Nanobody recognition of an ABM domain-containing protein

The surface that this nanobody covers on its target, an ABM domain-containing protein, has two adjoining parts. One is helical, with hydrophobic side chains set among charged ones. The other is a strand whose backbone is available for hydrogen bonding. All structures and effects on binding described here are computed predictions, and none has been measured.

Target sequence: MAFAVVAQYQCAPADADTVRDALRKMRELVPSEPANLAYEAHEVVDRPGAFVLYECYTDRAGFEAHKVTDHFAELIRGTVFPLLKERTITMAETL

Starting nanobody: QVQLQESGGGLVQPGSSLRLSCAASGFTSDDPFSAWVRQAPGKGPEWVSSILGEGSETWYATSVKGRFSISRDNPSKTLYLQMNSLRPEDSAVYYCAREEKLSPYRSRFYRGQGTQVTVSS

The two are predicted to dock like this:
Amino acid sequence: MAFAVVAQYQCAPADADTVRDALRKMRELVPSEPANLAYEAHEVVDRPGAFVLYECYTDRAGFEAHKVTDHFAELIRGTVFPLLKERTITMAETL
Amino acid sequence: QVQLQESGGGLVQPGSSLRLSCAASGFTSDDPFSAWVRQAPGKGPEWVSSILGEGSETWYATSVKGRFSISRDNPSKTLYLQMNSLRPEDSAVYYCAREEKLSPYRSRFYRGQGTQVTVSS
Repeated sequence: MAFAVVAQYQCAPADADTVRDALRKMRELVPSEPANLAYEAHEVVDRPGAFVLYECYTDRAGFEAHKVTDHFAELIRGTVFPLLKERTITMAETL
Repeated sequence: QVQLQESGGGLVQPGSSLRLSCAASGFTSDDPFSAWVRQAPGKGPEWVSSILGEGSETWYATSVKGRFSISRDNPSKTLYLQMNSLRPEDSAVYYCAREEKLSPYRSRFYRGQGTQVTVSS
């Protein structure tokens, strides 16, 4: 079984361009992680500043390793999190 | 109600030091993530530094690495930014951003009103 993560981010509409740019950079870097199986970022239709991410890893340890990478620190903890209002995460095992 | 109040800004000369504080109240759960963000007039927000949990991990933007130091005092729920060797390009309103973890799966983030730092000769 693989380990799936669905993340939902909400920022103010004025910050959306900065968040989008950071997520596009993440999409380029995350596939280099040995345990990453998928990393897909989406803007929510008709809800400015809302984003949905689908991520998949070989196991939970793969997701934990993702969270300590340099790109996660710079782009997610450094750029995205300070601009958010809310973050929701769903963790699941694949069927 | 969560409230964040930044303080410690001021007008200083290049090469000076300042220590910013961010006092937090109203948090009902863990506060695992904190950051400083700055914004100069007419520019977008620029990340400065982040700290995780009990201070186990810290990160800095390249522009401030080696000059700024982030820390936190968990009993008082206060976040600090020690700024050394200040430069005119550090002039900005500095905001703290803090996470409130409502459950293992949900977080809210808050940003204060900011404190002005002006570095001018």

Residues are numbered sequentially along each chain, without an antibody numbering scheme. At the start, binder F33, A35, V37 and A97 gather around target P82, while binder W47, S50 and W59 meet the helical stretch from target A73 to G78. In CDR3, the backbones of Y105, S107 and F109 pair with target I89, R87 and K85, respectively. Each mutant is made from, and compared with, the best design so far, called the parent.

1. Binder substitutions F33→L in CDR1 and R106→T in CDR3 are together predicted to be tolerated, with no clear change. Leucine still rests on target R77 and F81 but loses P82, and threonine gives up the salt bridge to target E86. Framework residues P45 and W47 gain contacts with target D15 and T79, which may compensate. The parent is retained.

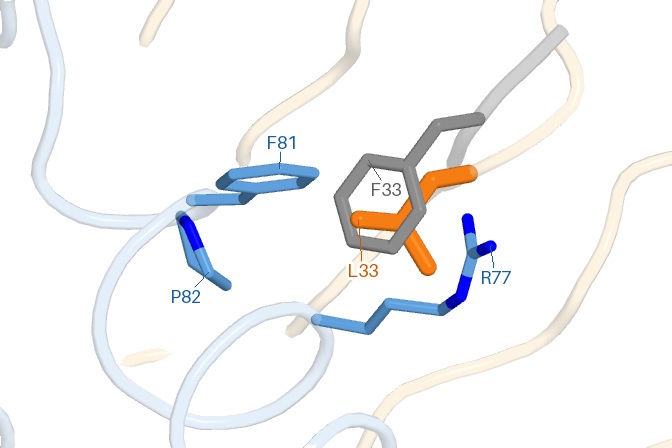
Binder F33→L beside target R77, F81 and P82, with the old side chain gray, the new one orange and target residues blue. In every panel, a dashed line is a polar contact in that particular model; only those that persist from model to model count as bonds in the text.

2. The pair S29→F and R106→Y is predicted to be advantageous. Tyrosine replaces the salt bridge to target E86 with a hydrogen bond and packing, while binder R108 stops packing there and binder E99 gains a salt bridge to target R87. CDR1 position 29 makes no lasting contact in either form, so tyrosine is the likelier contributor, although this mutant cannot separate them. Both substitutions pass into the new parent.

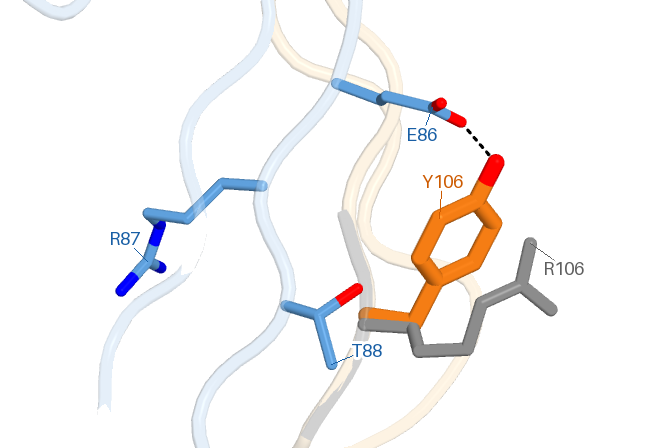
Binder R106→Y with target E86, R87 and T88.

3. Combining Y106→D with F109→I is predicted to be severely damaging. Aspartate leaves target E86, plausibly repelled by its like charge, and hydrogen bonds to T88 instead. Isoleucine preserves the backbone bond to target K85 but no longer reaches F81. Either loss could matter, and neither substitution is kept.

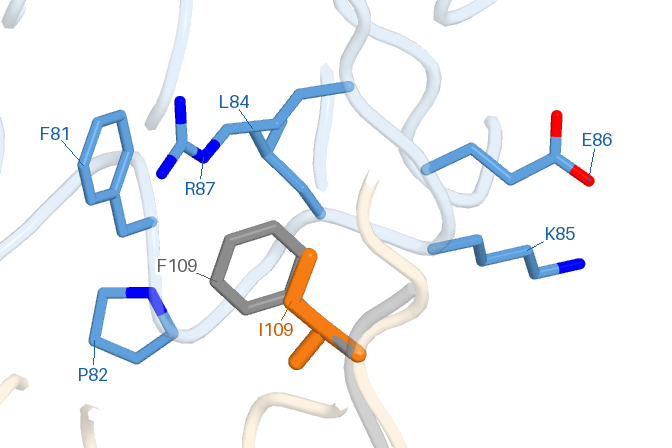
Binder F109→I among target F81, L84, K85 and E86.

4. The CDR3 mutant carrying E99→Y and Y105→R is also predicted to be severely damaging. In the parent, E99 forms a salt bridge with target R87, and Y105 lies against the hydrophobic target residues I89 and M91. The mutant cannot be placed reliably on the target, so its contacts are unknown and the cause remains open.

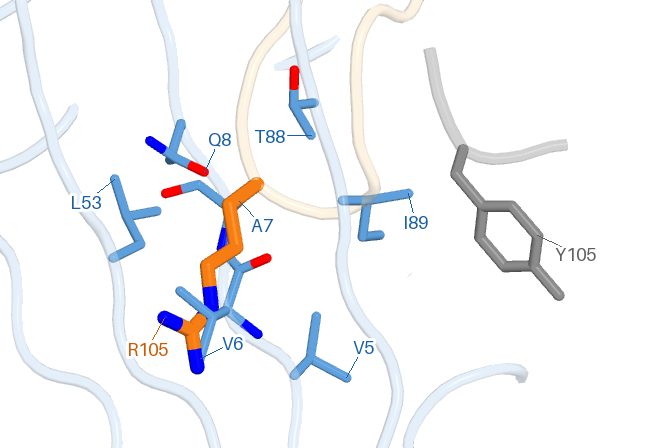
Binder Y105→R, superimposed on the parent's pose, near target Q8, L53, T88 and I89.

5. P104→A with F109→G is predicted to be damaging. Binder position 104 only grazes target I89 before and after. Glycine holds the backbone bond to target K85 but loses all the ring's packing on F81, L84, K85 and E86, and binder V37 shifts from target P82 to L83. Lost packing is a likely cause, though both substitutions could also loosen the loop.

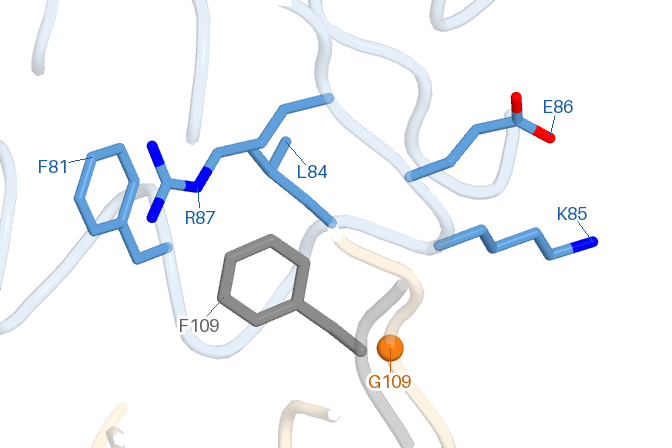
Binder F109→G with target F81, L84, K85 and E86.

6. On its own, F109→V is predicted to be damaging. Valine keeps the backbone bond to target K85 but packs only against L84, and binder V37 loses target P82. This isolated change suggests that a small hydrophobic side chain cannot replace a ring spanning target F81 and the strand. The parent keeps F109.

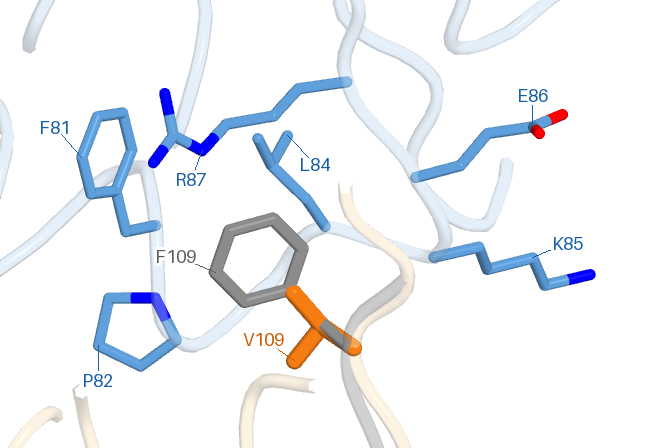
Binder F109→V near target F81, P82, L84 and K85.

7. Together, Y105→L and S107→Q are predicted to be damaging. Both positions maintain their backbone pairing, but leucine reaches only target I89, where tyrosine also covers M91. Glutamine adds a hydrogen bond to target R87, while binder E99 loses its salt bridge to that residue. The added bond apparently fails to offset the losses.

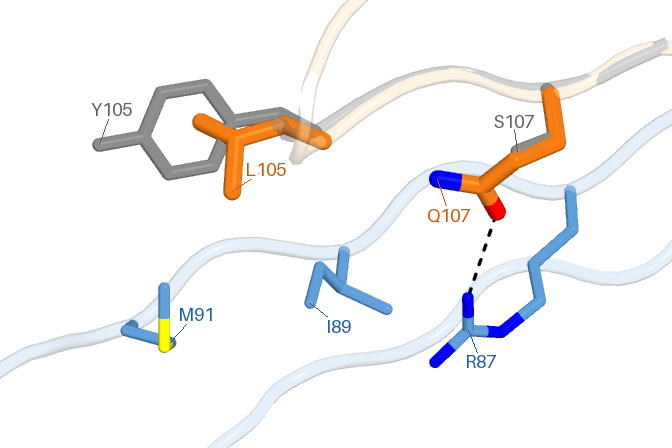
Binder Y105→L and S107→Q alongside target R87, I89 and M91.

8. A damaging effect is predicted for S50→N combined with F109→V. At CDR2 position 50, asparagine, like serine, merely brushes the target helix. Valine again packs on target L84 alone, and binder Y105 loses target M91 as binder Y106 gains target T88. Since F109→V is unfavorable by itself, the result says little about asparagine.

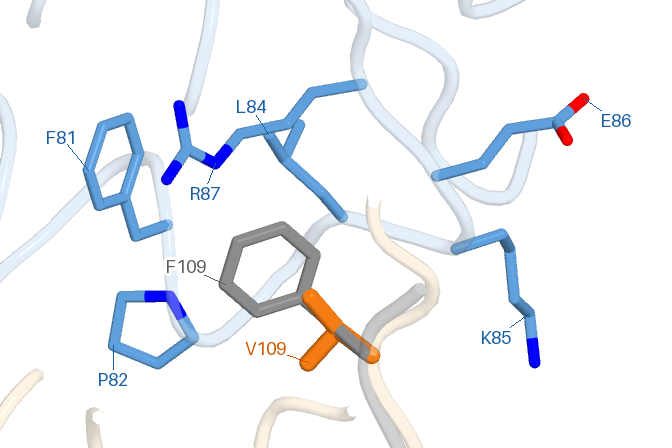
Binder F109→V with target F81, L84, K85 and E86.

9. The mutant with D31→N and F33→L is predicted to be advantageous. CDR1 position 31 has no persistent contact either way. Leucine retains target R77 and F81 but releases P82, and the salt bridge from binder E99 to target R87 disappears. These contacts do not explain the gain, and neither substitution can be credited alone. This mutant becomes the parent.

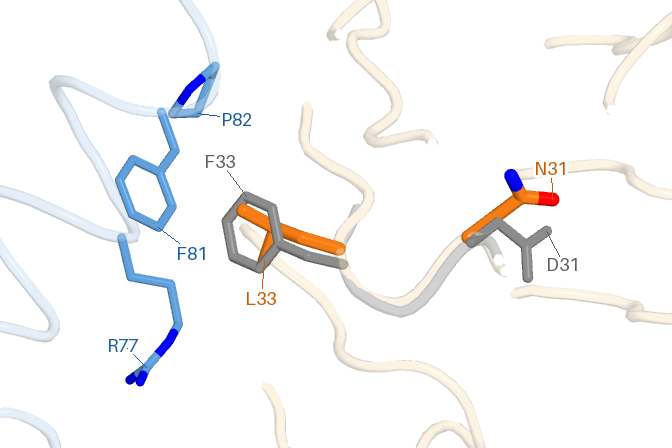
Binder F33→L and D31→N with target R77, F81 and P82.

10. The single reversion Y106→R is predicted to be damaging. Tyrosine's hydrogen bond to target E86 and its packing on E86 and T88 give way to a salt bridge with E86, which binder R108 now also engages. Here a ring that both packs and hydrogen bonds seems worth more than charge pairing, perhaps because water competes for the charges. Y106 stays.

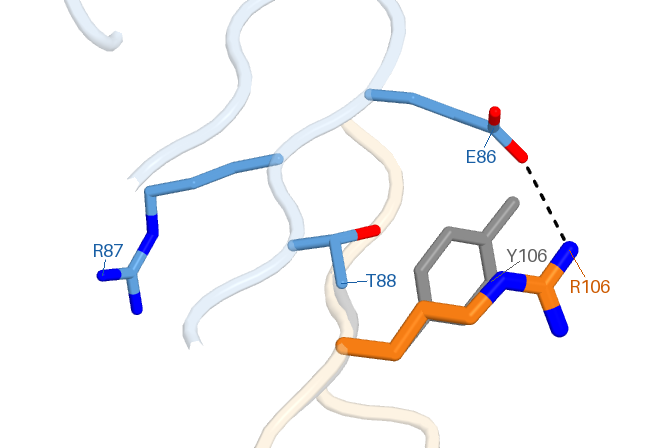
Binder Y106→R beside target E86, R87 and T88.

11. L33→F together with Y106→R is likewise predicted to be damaging. Phenylalanine touches the same target residues as leucine, R77 and F81, so its bulk brings no new partner. Arginine this time packs on target T88 and loses E86. The change at binder position 106, already unfavorable alone, could account for the outcome.

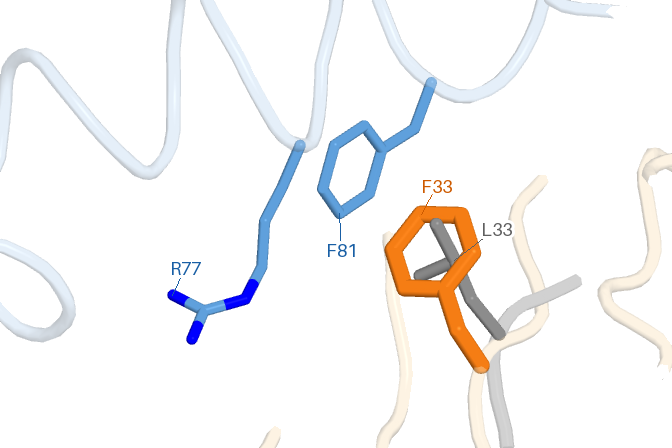
Binder L33→F beside target R77 and F81.

12. For A97→Y with Y106→D, the predicted effect is severely damaging. No dependable model of the complex emerges, so only the parent offers clues. There the small binder A97 sits against target P82, where a tyrosine might not fit, and aspartate would again bring negative charge near target E86. Both substitutions are dropped.

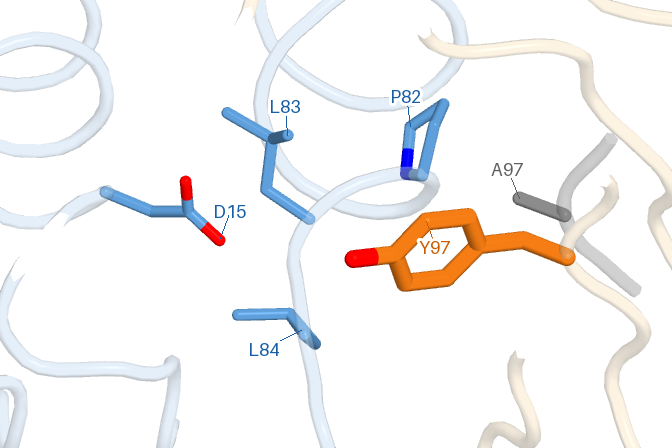
Binder A97→Y with target D15, P82, L83 and L84.

13. S50→F, made alone, is predicted to be advantageous. Where serine scarcely meets the helix, phenylalanine packs against target A73, R77 and G78. The minimal side chains of alanine and glycine probably leave room for a ring to lie close. Binder L33, W47 and L52 also gain packing on target P82, E74 and R77, respectively, although W47 loses its hydrogen bond to the target G78 backbone. F50 joins the parent.

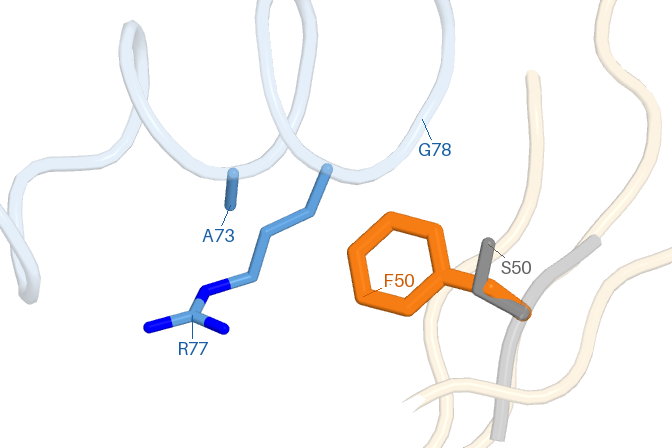
Binder S50→F with target A73, R77 and G78.

14. Introducing F50→Q and A97→F is predicted to be severely damaging. Glutamine hydrogen bonds to target A73 and R77 but leaves G78, and the new ring at binder position 97 reaches target F81 as well as P82. However, binder L33 and A35 lose target P82, and binder P45 loses target T18. The ring may wedge its neighbors away, though its effect cannot be separated from the removal of F50.

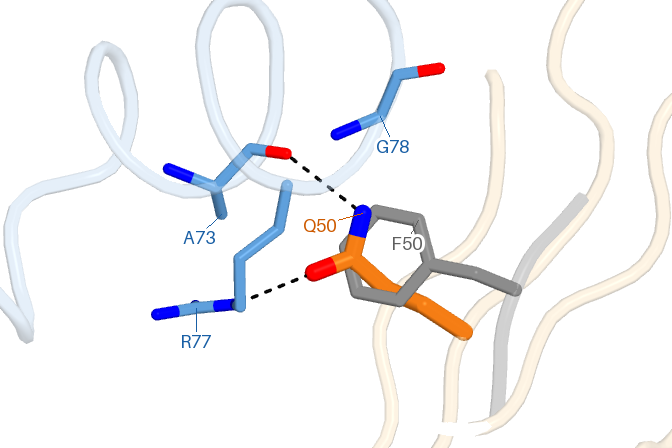
Binder F50→Q beside target A73, R77 and G78.

15. F50→S and Y106→T are jointly predicted to be severely damaging. Serine makes only glancing contact with the target helix, as does threonine with the strand around target E86. Binder L33 and V37 also lose target P82. New contacts from binder P45 and W47 apparently cannot make up for removing a ring from each part of the interface.

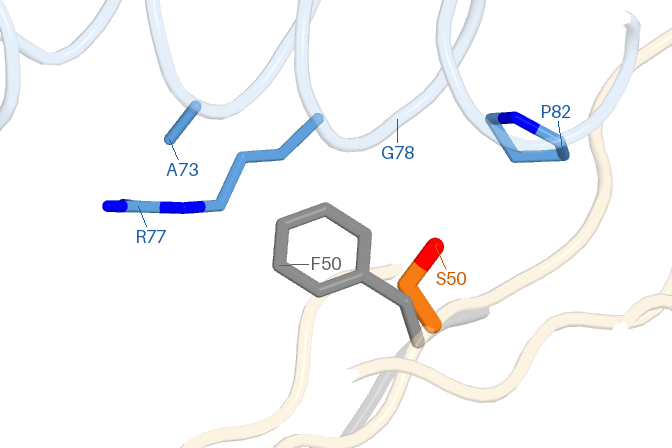
Binder F50→S with target A73, R77, G78 and P82.

16. Pairing P32→N with F50→S is predicted to be damaging. CDR1 position 32 has no stable target contact before or after. With serine, the ring's packing is lost, along with the supporting contacts that binder L33, W47 and L52 gain in mutant 13, while W47 recovers its bond to target G78. The milder outcome than in mutant 15 is consistent with Y106 making its own contribution.

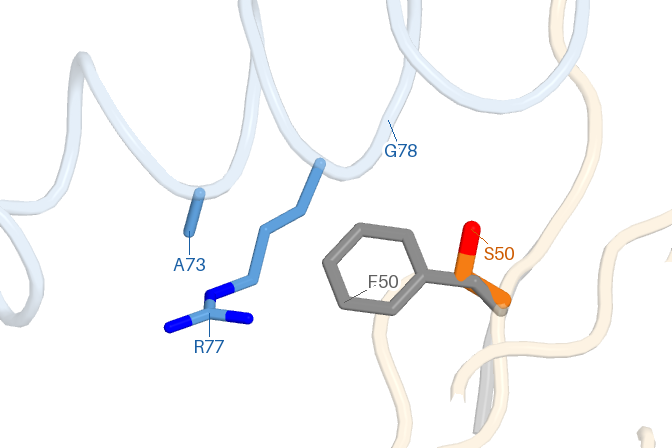
Binder F50→S near target A73, R77 and G78.

17. The mutant bearing F50→N and F109→W is predicted to be severely damaging. Asparagine exchanges packing on the helix for a hydrogen bond to the target R77 backbone. Tryptophan keeps target F81, L84 and the backbone bond to K85, and adds P82, but no longer packs along K85, E86 and R87. The larger ring may fit less well, but it is not tested alone.

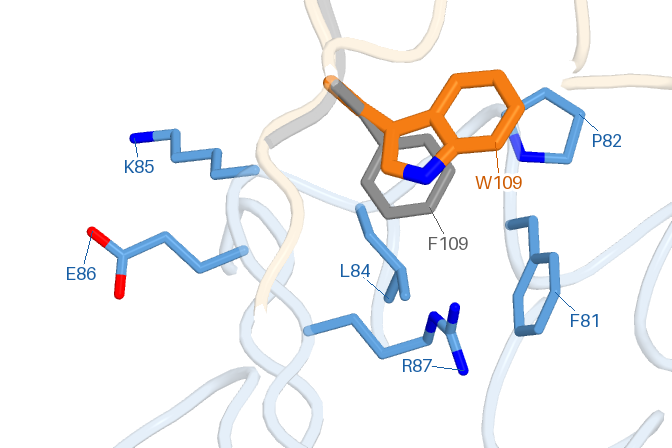
Binder F109→W among target F81, P82, L84, K85, E86 and R87.

18. W59→R in CDR2 is predicted to be tolerated, leaving the design about level with its parent. Tryptophan's packing on target D70 and A73 is replaced by a salt bridge to D70, suggesting that either kind of contact serves at this end of the site. The parent keeps W59.

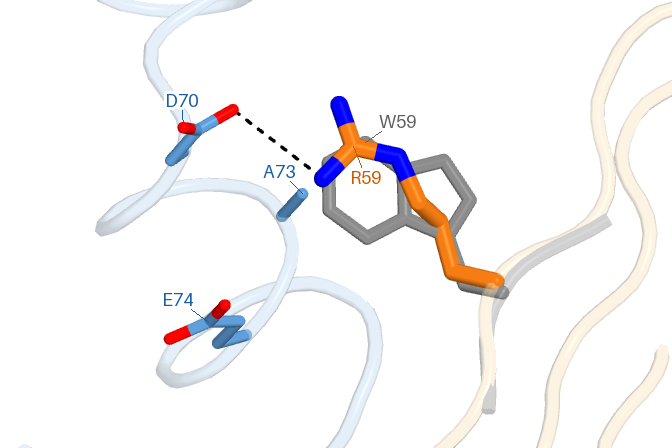
Binder W59→R beside target D70, A73 and E74.

The best design overall is mutant 13, which carries S29→F, D31→N, F33→L, S50→F and R106→Y. It is predicted to be far better than the starting nanobody, and its interface is modelled with confidence.

Final nanobody: QVQLQESGGGLVQPGSSLRLSCAASGFTFDNPLSAWVRQAPGKGPEWVSFILGEGSETWYATSVKGRFSISRDNPSKTLYLQMNSLRPEDSAVYYCAREEKLSPYYSRFYRGQGTQVTVSS

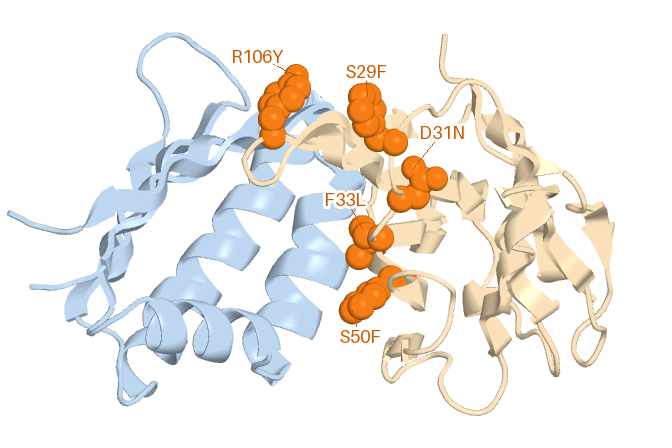
The whole final complex, with the target pale blue, the binder pale orange and side chains that differ from the start shown as orange spheres.

Along the target strand, the predictions favor backbone pairing through binder positions 105, 107 and 109, reinforced by aromatic side chains. Phenylalanine at 109 bridges target F81 and the strand, and tyrosine at 106 suits target E86 better than arginine does. Tyrosine at 105 covers target I89 and M91, although the evidence for it comes only from paired substitutions.

On the helical surface, they favor phenylalanine at binder position 50, against target A73, R77 and G78, and the compact hydrophobic group of binder L33, A35, V37 and A97 around target P82. Binder position 59 accepts tryptophan or arginine. They argue against shrinking the binder's rings at 50 and 109, and, less certainly because the changes come in pairs, against aspartate at 106, a bulky ring at 97 and tryptophan at 109.